# Designing a nanobody against YedF

The target is YedF, a sulfurtransferase-like selenium metabolism protein from the Terrabacteria group.

Target sequence: MKHTQGERNLKMSGKVVCIATDKMGHGNDELGSKLMKAFVYALTEAEELPSHVLLYNGGAYLSQEGAETVEDLKKLEEKGVEILTCGTCTEFFNISETVAVGAITNMYEIVEICTEADSVIRP

Starting nanobody, numbered sequentially like the target: QWQLVESGGGLVQAGGSLRLSCTASGFKARVYDVGWYRQTAGNEREWVAFIRGSGYTGYADSVKGRFTISRDNAKNTVYLQMNSLKPEDTAVYYCATKRYLEYGNEEYWGQGTPVTVSS

The two are predicted to dock like this:
Amino acid sequence: MKHTQGERNLKMSGKVVCIATDKMGHGNDELGSKLMKAFVYALTEAEELPSHVLLYNGGAYLSQEGAETVEDLKKLEEKGVEILTCGTCTEFFNISETVAVGAITNMYEIVEICTEADSVIRP
Amino acid sequence: QWQLVESGGGLVQAGGSLRLSCTASGFKARVYDVGWYRQTAGNEREWVAFIRGSGYTGYADSVKGRFTISRDNAKNTVYLQMNSLKPEDTAVYYCATKRYLEYGNEEYWGQGTPVTVSS
């Protein structure tokens, strides 16, 4: 199955956001969780939106039913940002059936997106 | 147990329309990419259209403006509306998806639904 990016190039920046964890930064986990929620909210307010938000490992939980980040991720999706969650991760955690926003992807697509990006942001 | 079943193919005169259906079982079509492909005898399968879990769609140049892909999440079904059909659209049409696993992926294909466009 082929993925084509031609239809999205006119609207999107070359920035990609990669979120590998549900806790932003190292240190206090409660604060880290609050910071990640704030980061995703602030991203919805950005003047220039990323083309993609890629969620993997602990970051896969951000797109789950009930996660505090789901509403803001849906706002990003409505604005044309592609929200993609790693399928290897959702299978490992047994959470594939409760993805509430975006689609499930694989590591080949994640690598392609990252290598074609102008910049990659990792909060 | 992932399955895809196509239906809606048939014989139609040039200029006519058909709607193909691809019904999924064992997974939610909403979160996985689903594509339509077609194949004529002696040739490789040709990509026609896709719909992503997010709802984003794409089309091959040969069908843009004539074909529309859509889905009904309640019925777990992806549709291909084919308008302004031409004899060169004659093919067996397949829907397909990929399951992304820890160690690679698995492709799932329907059995195909034949479409014949007479001149």
């Amino acid at each position: 199955m082929k993925h084509t990016q031609g239809e999205r190039n006119l609207k999107m920046s070359g920035k990609v956001v990669c979120i590998a964890t549900d806790k932003m930064g190292h240190g206090n986990d409660e604060l880290g969780s609050k910071l990640m929620k704030a980061f995703v909210y602030a991203l919805t307010e950005a003047e220039e939106l990323p083309s993609h938000v890629l969620l993997y490992n602990g970051g896969a939980y951000l797109s789950q039913e009930g996660a505090e980040t789901v509403e803001d991720l849906k706002k990003l999706e409505e604005k044309g940002v592609e929200i993609l969650t790693c399928g290897t991760c959702t299978e490992f955690f047994n959470i594939s059936e409760t993805v509430a926003v975006g689609a499930i992807t694989n590591m080949y697509e994640i690598v392609e997106i990252c290598t074609e990006a102008d910049s990659v942001i990792r909060p | 147990q992932w399955q895809l079943v196509e239906s809606g193919g048939g014989l139609v005169q040039a200029g006519g329309s058909l709607r193909l259906s691809c019904t999924a079982s064992g997974f939610k079509a909403r979160v996985y990419d689903v594509g339509w492909y077609r194949q004529t005898a002696g040739n490789e399968r040709e990509w026609v259209a896709f719909i992503r879990g997010s709802g984003y769609t794409g089309y091959a140049d040969s069908v843009k403006g004539r074909f529309t892909i859509s889905r009904d999440n309640a019925k777990n079904t992806v549709y291909l509306q084919m308008n302004s059909l031409k004899p060169e659209d004659t093919a067996v049409y397949y829907c397909a998806t990929k399951r992304y696993l820890e160690y690679g992926n698995e492709e799932y294909w329907g059995q195909g639904t034949p479409v014949t466009v007479s001149s």

Every structure and effect on binding described here is computed, not measured.

## 1. Tyrosine 56 to glutamate

The binder's Tyr56, in the CDR2 loop, rests against target Glu7. With glutamate in its place, predicted affinity is about the same, so the starting sequence remains the working design.

Glu56 sits near the like charge of target Glu82, while binder Lys28 gains a salt bridge to target Glu65. The repulsion and the attraction may roughly cancel.

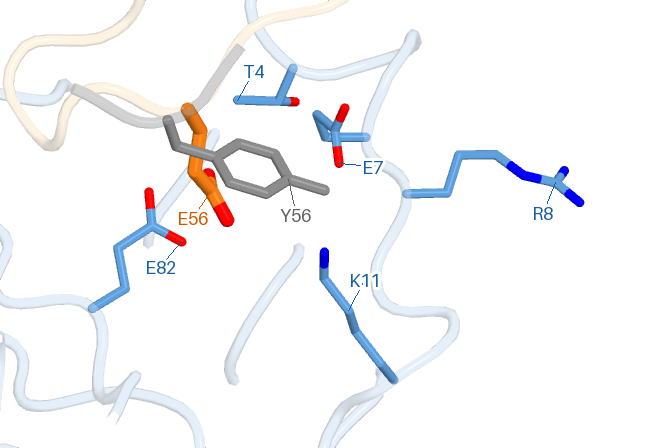
Tyrosine 56 (old side chain, gray) to glutamate (new, orange), with target residues including Glu7 and Glu82 in blue. Here and below, any dashes link polar atoms that lie close in one sampled model; the text goes by what most predictions agree on, which may be fewer bonds.

## 2. Arginine 52 to lysine, glycine 53 to tyrosine

In CDR2, Arg52 forms salt bridges with target Glu82 and Glu109, and Gly53 grazes target Gly102 and Ala103. Following these substitutions, the complex is predicted to be less stable, and neither is kept.

The mutant has no reliable binding orientation to inspect. Lysine preserves the charge, so a bulky ring replacing glycine is the likelier cause, though the pair cannot be separated here.

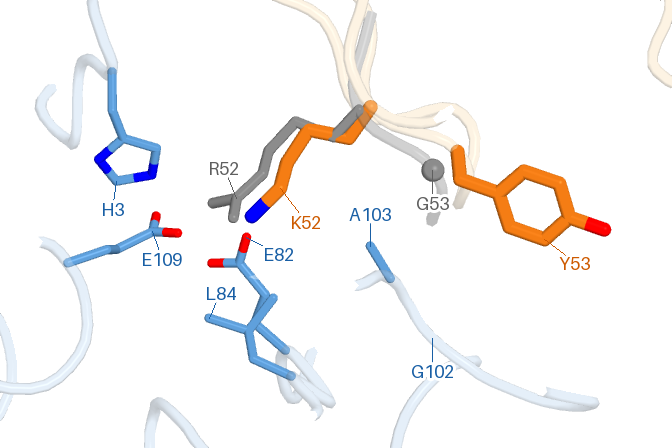
Arginine 52 to lysine and glycine 53 to tyrosine, overlaid on the earlier pose near target Glu82, Ala103 and Glu109.

## 3. Valine 31 to isoleucine, arginine 52 to asparagine

Val31, in CDR1, lies against Ile104 on a target strand, and their backbones share a hydrogen bond. Binder Arg52 pairs with target Glu82 and Glu109. Judged against the working design, this mutant shows diminished predicted binding and is dropped.

Its placement is uncertain. Neutral asparagine cannot form salt bridges, and isoleucine's branched shape may fit poorly beside the strand. Either could be responsible.

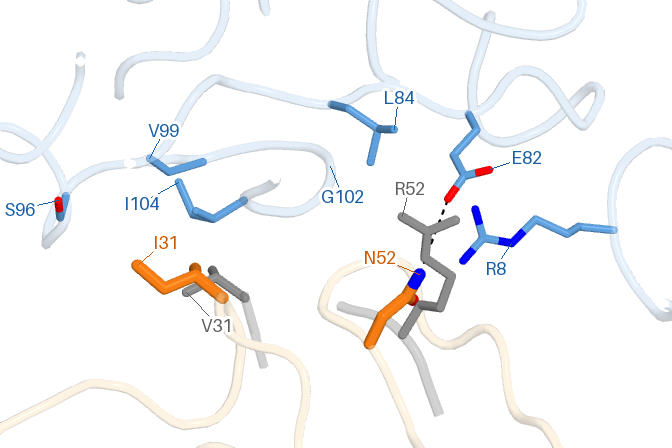
Valine 31 to isoleucine and arginine 52 to asparagine, with target Glu82, Val99 and Ile104.

## 4. Valine 34 to isoleucine, tyrosine 100 to leucine

Val34, in CDR1, only brushes target Met1, whereas Tyr100, in CDR3, lies across target Ile104, Thr105 and Asn106. The substitutions leave the nanobody a weaker predicted binder, and the working design stands.

No dependable pose emerges. Leucine may cover this surface less well than a flat aromatic ring, although position 34 could also contribute.

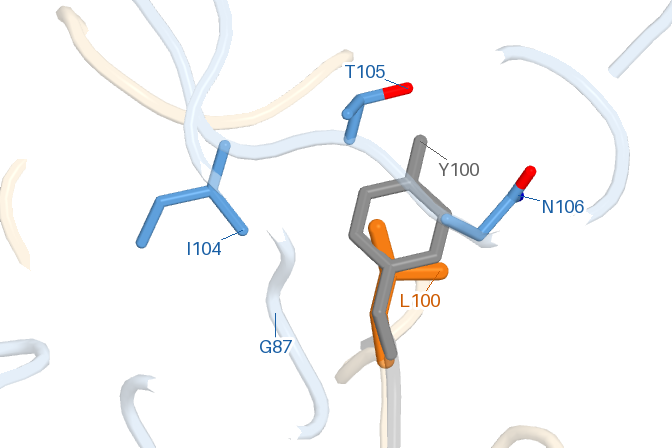
Tyrosine 100 to leucine, beside target Gly87, Ile104, Thr105 and Asn106.

## 5. Serine 54 to threonine, leucine 101 to glycine

Ser54, in CDR2, lightly contacts target Glu77 and Ala103. Leu101, in CDR3, hydrogen-bonds through its backbone to Thr88 on a target helix. The mutant gains predicted affinity and becomes the working design.

Thr54 hydrogen-bonds to target Glu82, Gly101 keeps the backbone bond, and the backbone of binder Glu102 gains a bond to target Glu91. Threonine's methyl group may help orient its hydroxyl, but this mutant alone cannot assign the credit.

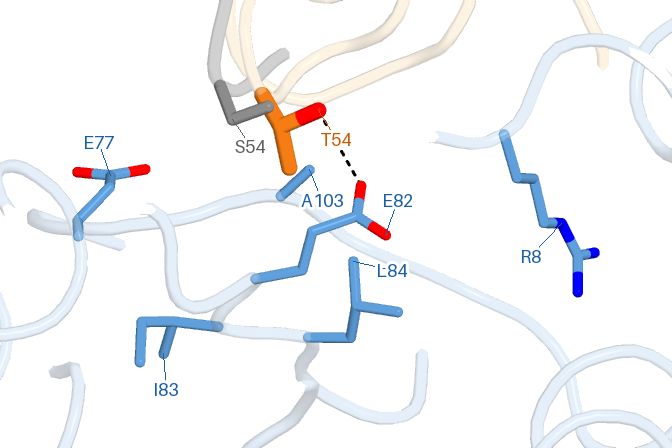
Serine 54 to threonine, with target Glu77, Glu82 and Ala103.

## 6. Lysine 28 to threonine, valine 31 to isoleucine

In CDR1, Lys28 now skims target Glu97 and Val99, while Val31 nestles against target Val99 and Ile104. After the substitutions, the modelled complex is far less stable, and both are discarded.

The mutant cannot be placed with confidence. Isoleucine 31 has now appeared in two setbacks, though never alone, and losing a positive charge near target Glu97 may also hurt.

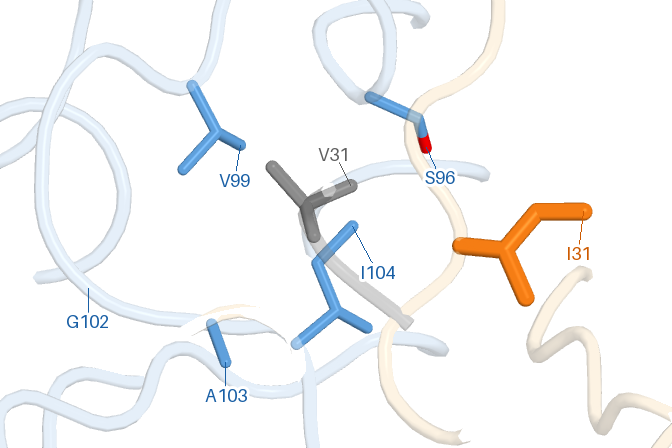
Valine 31 to isoleucine, overlaid on the earlier pose near target Val99 and Ile104.

## 7. Aspartate 33 to tryptophan, glycine 101 to asparagine

Binder Asp33, in CDR1, has no consistent contact with the target, and the backbone of binder Gly101 bonds to target Thr88. Compared with the working design, predicted binding is greatly diminished, so the mutant is rejected.

There are no trustworthy contacts to explain this. One possibility is that the large tryptophan disturbs the arrangement of the binding loops.

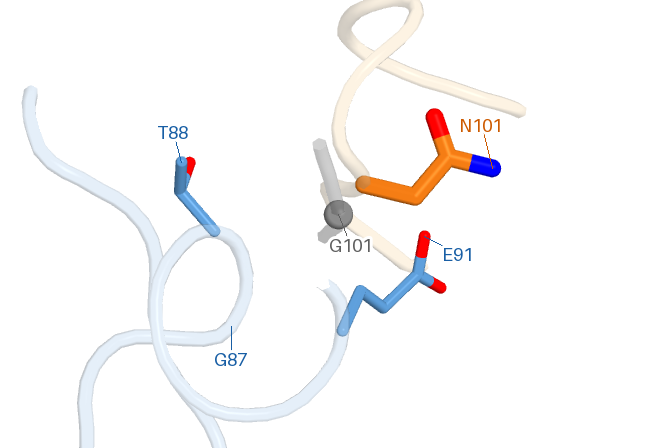
Glycine 101 to asparagine, overlaid on the earlier pose near target Gly87, Thr88 and Glu91.

## 8. Valine 31 to arginine, arginine 52 to lysine

Binder Val31 contacts target Val99 and Ile104, and binder Arg52 bridges target Glu82 and Glu109. These substitutions leave an about equally good predicted binder and are not carried forward.

Arg31 stretches along target Val99, Ala100 and Val101, bonding to the backbone of target Val99 and Gly102. Lys52 keeps only the Glu109 bridge. The pose also shifts: binder Arg30, Thr54 and Gly101 lose hydrogen bonds, and binder Asp33 approaches the like charge of Glu109. Gains and losses appear to balance.

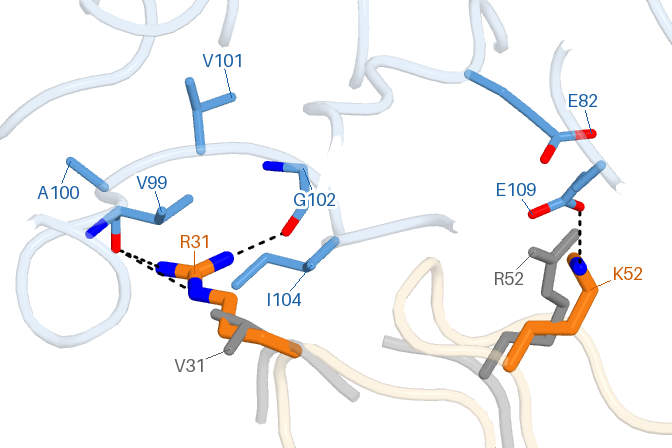
Valine 31 to arginine and arginine 52 to lysine, with target Glu82, Val99, Gly102 and Glu109.

## 9. Lysine 98 to arginine, glutamate 102 to aspartate

In CDR3, Lys98 just reaches target Met1, and the backbone of Glu102 bonds to target Glu91. The result is a loss of predicted affinity, so the working design stays.

Arg98 settles against Met1 and binder Tyr56 and Tyr100 add contacts, but Asp102 loses the Glu91 bond and merely grazes target Thr88. That hold on the helix may matter more than the additions.

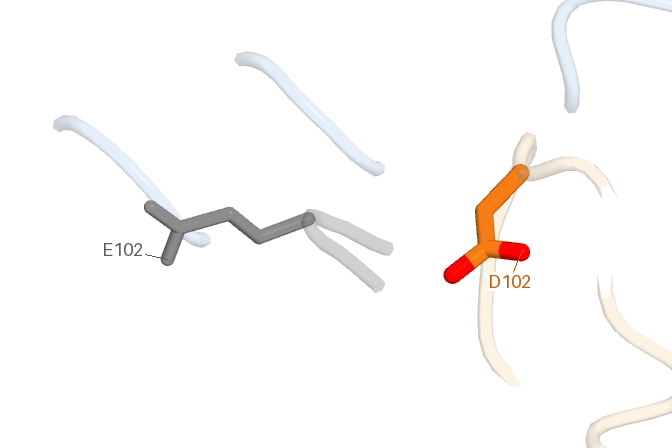
Glutamate 102 to aspartate, with the old binder overlaid on the new pose and no target residue near enough to draw.

## 10. Valine 31 to arginine, asparagine 105 to aspartate

Binder Val31 sits against target Val99 and Ile104, while Asn105, in CDR3, makes glancing contact with target Asn106 and Tyr108. Following the substitutions, the complex is predicted to be more stable, and this becomes the working design.

Arg31 retains the Ile104 contacts, lies along the target's neighboring loop and bonds to its backbone at Val99, Ala100 and Gly102. Arginine suits such a site because its long stem can pack while its tip donates hydrogen bonds to carbonyls. Asp105 bonds to target Asn106, and binder Lys28 engages target Glu97, although binder Arg30 loses a bond. Since Arg31 brought no net gain alongside Lys52, it cannot take sole credit.

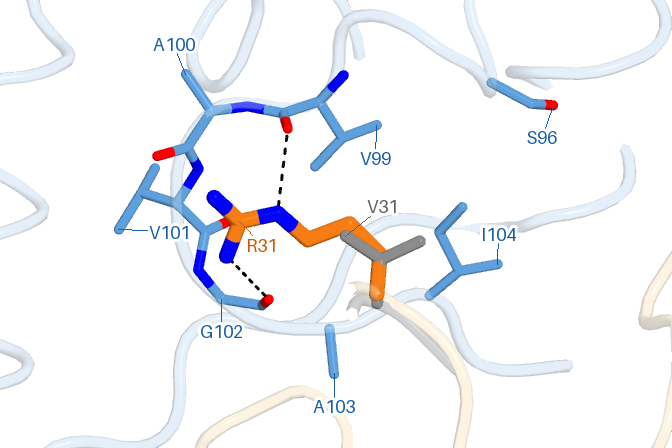
Valine 31 to arginine, beside the target stretch from Val99 to Ile104.

## 11. Glycine 53 to glutamine, threonine 54 to tyrosine

Both CDR2 residues lightly touch target Gly102 and Ala103, and Thr54 now also skims target Glu77 and Glu82 through Leu84. Judged against the working design, the pair confers much poorer predicted binding and is dropped.

No convincing pose is found. Both mutants that enlarge Gly53 have fared badly, suggesting that this turn has little spare room.

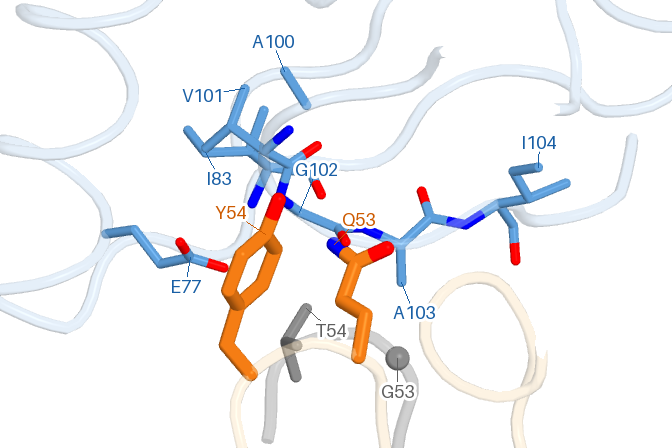
Glycine 53 to glutamine and threonine 54 to tyrosine, overlaid on the earlier pose near target Glu77, Gly102 and Ala103.

## 12. Alanine 96 to glycine, aspartate 105 to proline

In CDR3, Ala96 brushes target Met1, and Asp105 bonds to target Asn106. The substitutions leave a weaker predicted binder and are not kept.

Gly96 makes no lasting contact, and Pro105 gives up the bond, only grazing target Tyr108. Binder Tyr100 loses its packing against target Ile104 and Thr105, and binder Lys28 its bond to target Glu97. Glycine loosens a backbone and proline constrains it, so either may reshape CDR3.

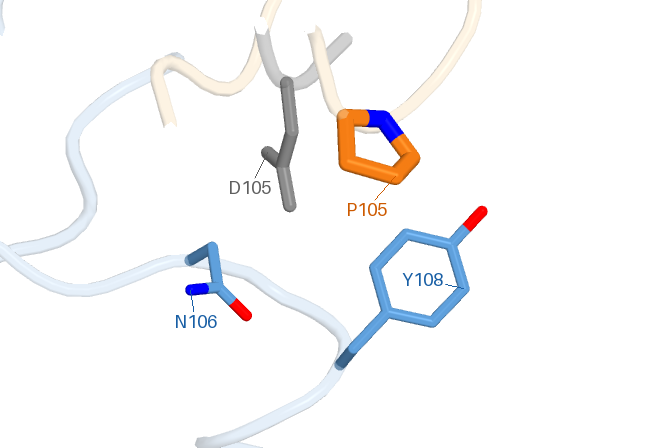
Aspartate 105 to proline, with target Asn106 and Tyr108.

## 13. Threonine 54 to asparagine, tyrosine 100 to threonine

Binder Thr54 sits lightly against the surface around target Glu82, and binder Tyr100 covers target Ile104 through Asn106. Predicted affinity falls sharply, and the working design is unchanged.

The binding geometry is unresolved. As in mutant 4, losing the aromatic ring is a plausible cause, but again a second substitution accompanies it.

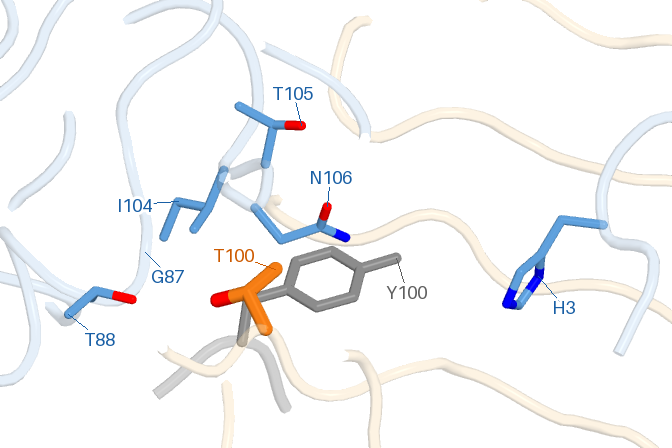
Tyrosine 100 to threonine, with target Gly87, Thr88 and Ile104 through Asn106.

## 14. Glycine 101 to leucine

Binder Gly101 holds target Thr88 through a backbone hydrogen bond. With the original leucine restored, the modelled complex is more stable, and the mutant becomes the working design.

Leu101 keeps that bond and adds packing against target Glu91, probably along the nonpolar stem of the glutamate. This single substitution also suggests that mutant 5 owed its gain to Thr54, although the surrounding sequence has since changed.

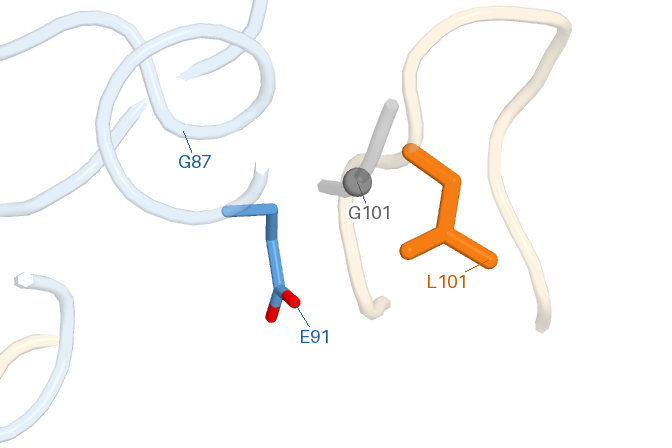
Glycine 101 to leucine, with target Gly87 and Glu91.

## 15. Arginine 52 to lysine, tyrosine 56 to arginine

Binder Arg52 bridges target Glu82 and Glu109, and binder Tyr56 now leans on Glu82. Relative to the working design, the pair confers improved predicted binding, and both substitutions are kept.

Lys52 holds Glu109, while Arg56 takes over the Glu82 salt bridge and also rests against target Thr4. Binder Lys28 gains a bond to the backbone of target Glu97, and binder Tyr37 stops packing against target Met1. Giving each glutamate its own positive partner may explain why Lys52 fares better here than in mutant 8.

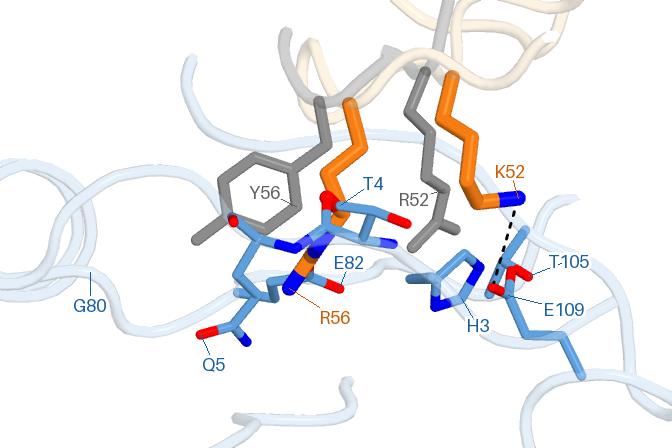
Arginine 52 to lysine and tyrosine 56 to arginine, with target Thr4, Glu82 and Glu109.

## The final design

Mutant 15 is the best overall, with a confidently modelled interface and far better predicted binding than the start. It differs from the starting nanobody by carrying Arg31, Lys52, Thr54, Arg56 and Asp105.

Final sequence: QWQLVESGGGLVQAGGSLRLSCTASGFKARRYDVGWYRQTAGNEREWVAFIKGTGRTGYADSVKGRFTISRDNAKNTVYLQMNSLKPEDTAVYYCATKRYLEYGDEEYWGQGTPVTVSS

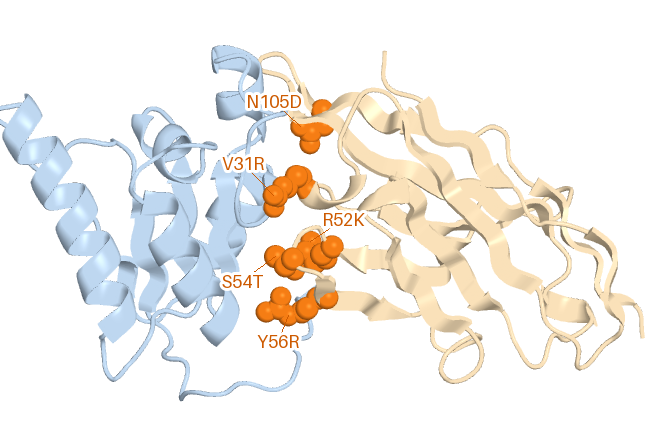
The final complex, with the target pale blue, the binder pale orange and side chains that differ from the start as orange spheres.

## What YedF wants from a binder

The predictions favor broad coverage of the target from Val99 to Asn106. In the binder, that means a long hydrogen-bond donor such as arginine at 31, aromatic rings at 32 and 100, and an acceptor such as aspartate at 105. Backbone pairing between binder position 31 and target Ile104 is present in both the starting and final designs.

They also favor positive partners for the target's glutamates: binder Lys52 for Glu109, Arg56 for Glu82 and Arg99 for Glu91. Binder Leu101 adds packing against Glu91 and is the only gain demonstrated by a single substitution. The CDR2 turn appears to prefer small residues, with glycine at 53 and threonine at 54.

The binder changes to avoid are bulk at 53 and 54, isoleucine at 31, a neutral residue at 52, tryptophan at 33, loss of the ring at 100, a shorter acid at 102 and proline at 105. Each was tested alongside another substitution, so its share of the predicted loss remains an inference.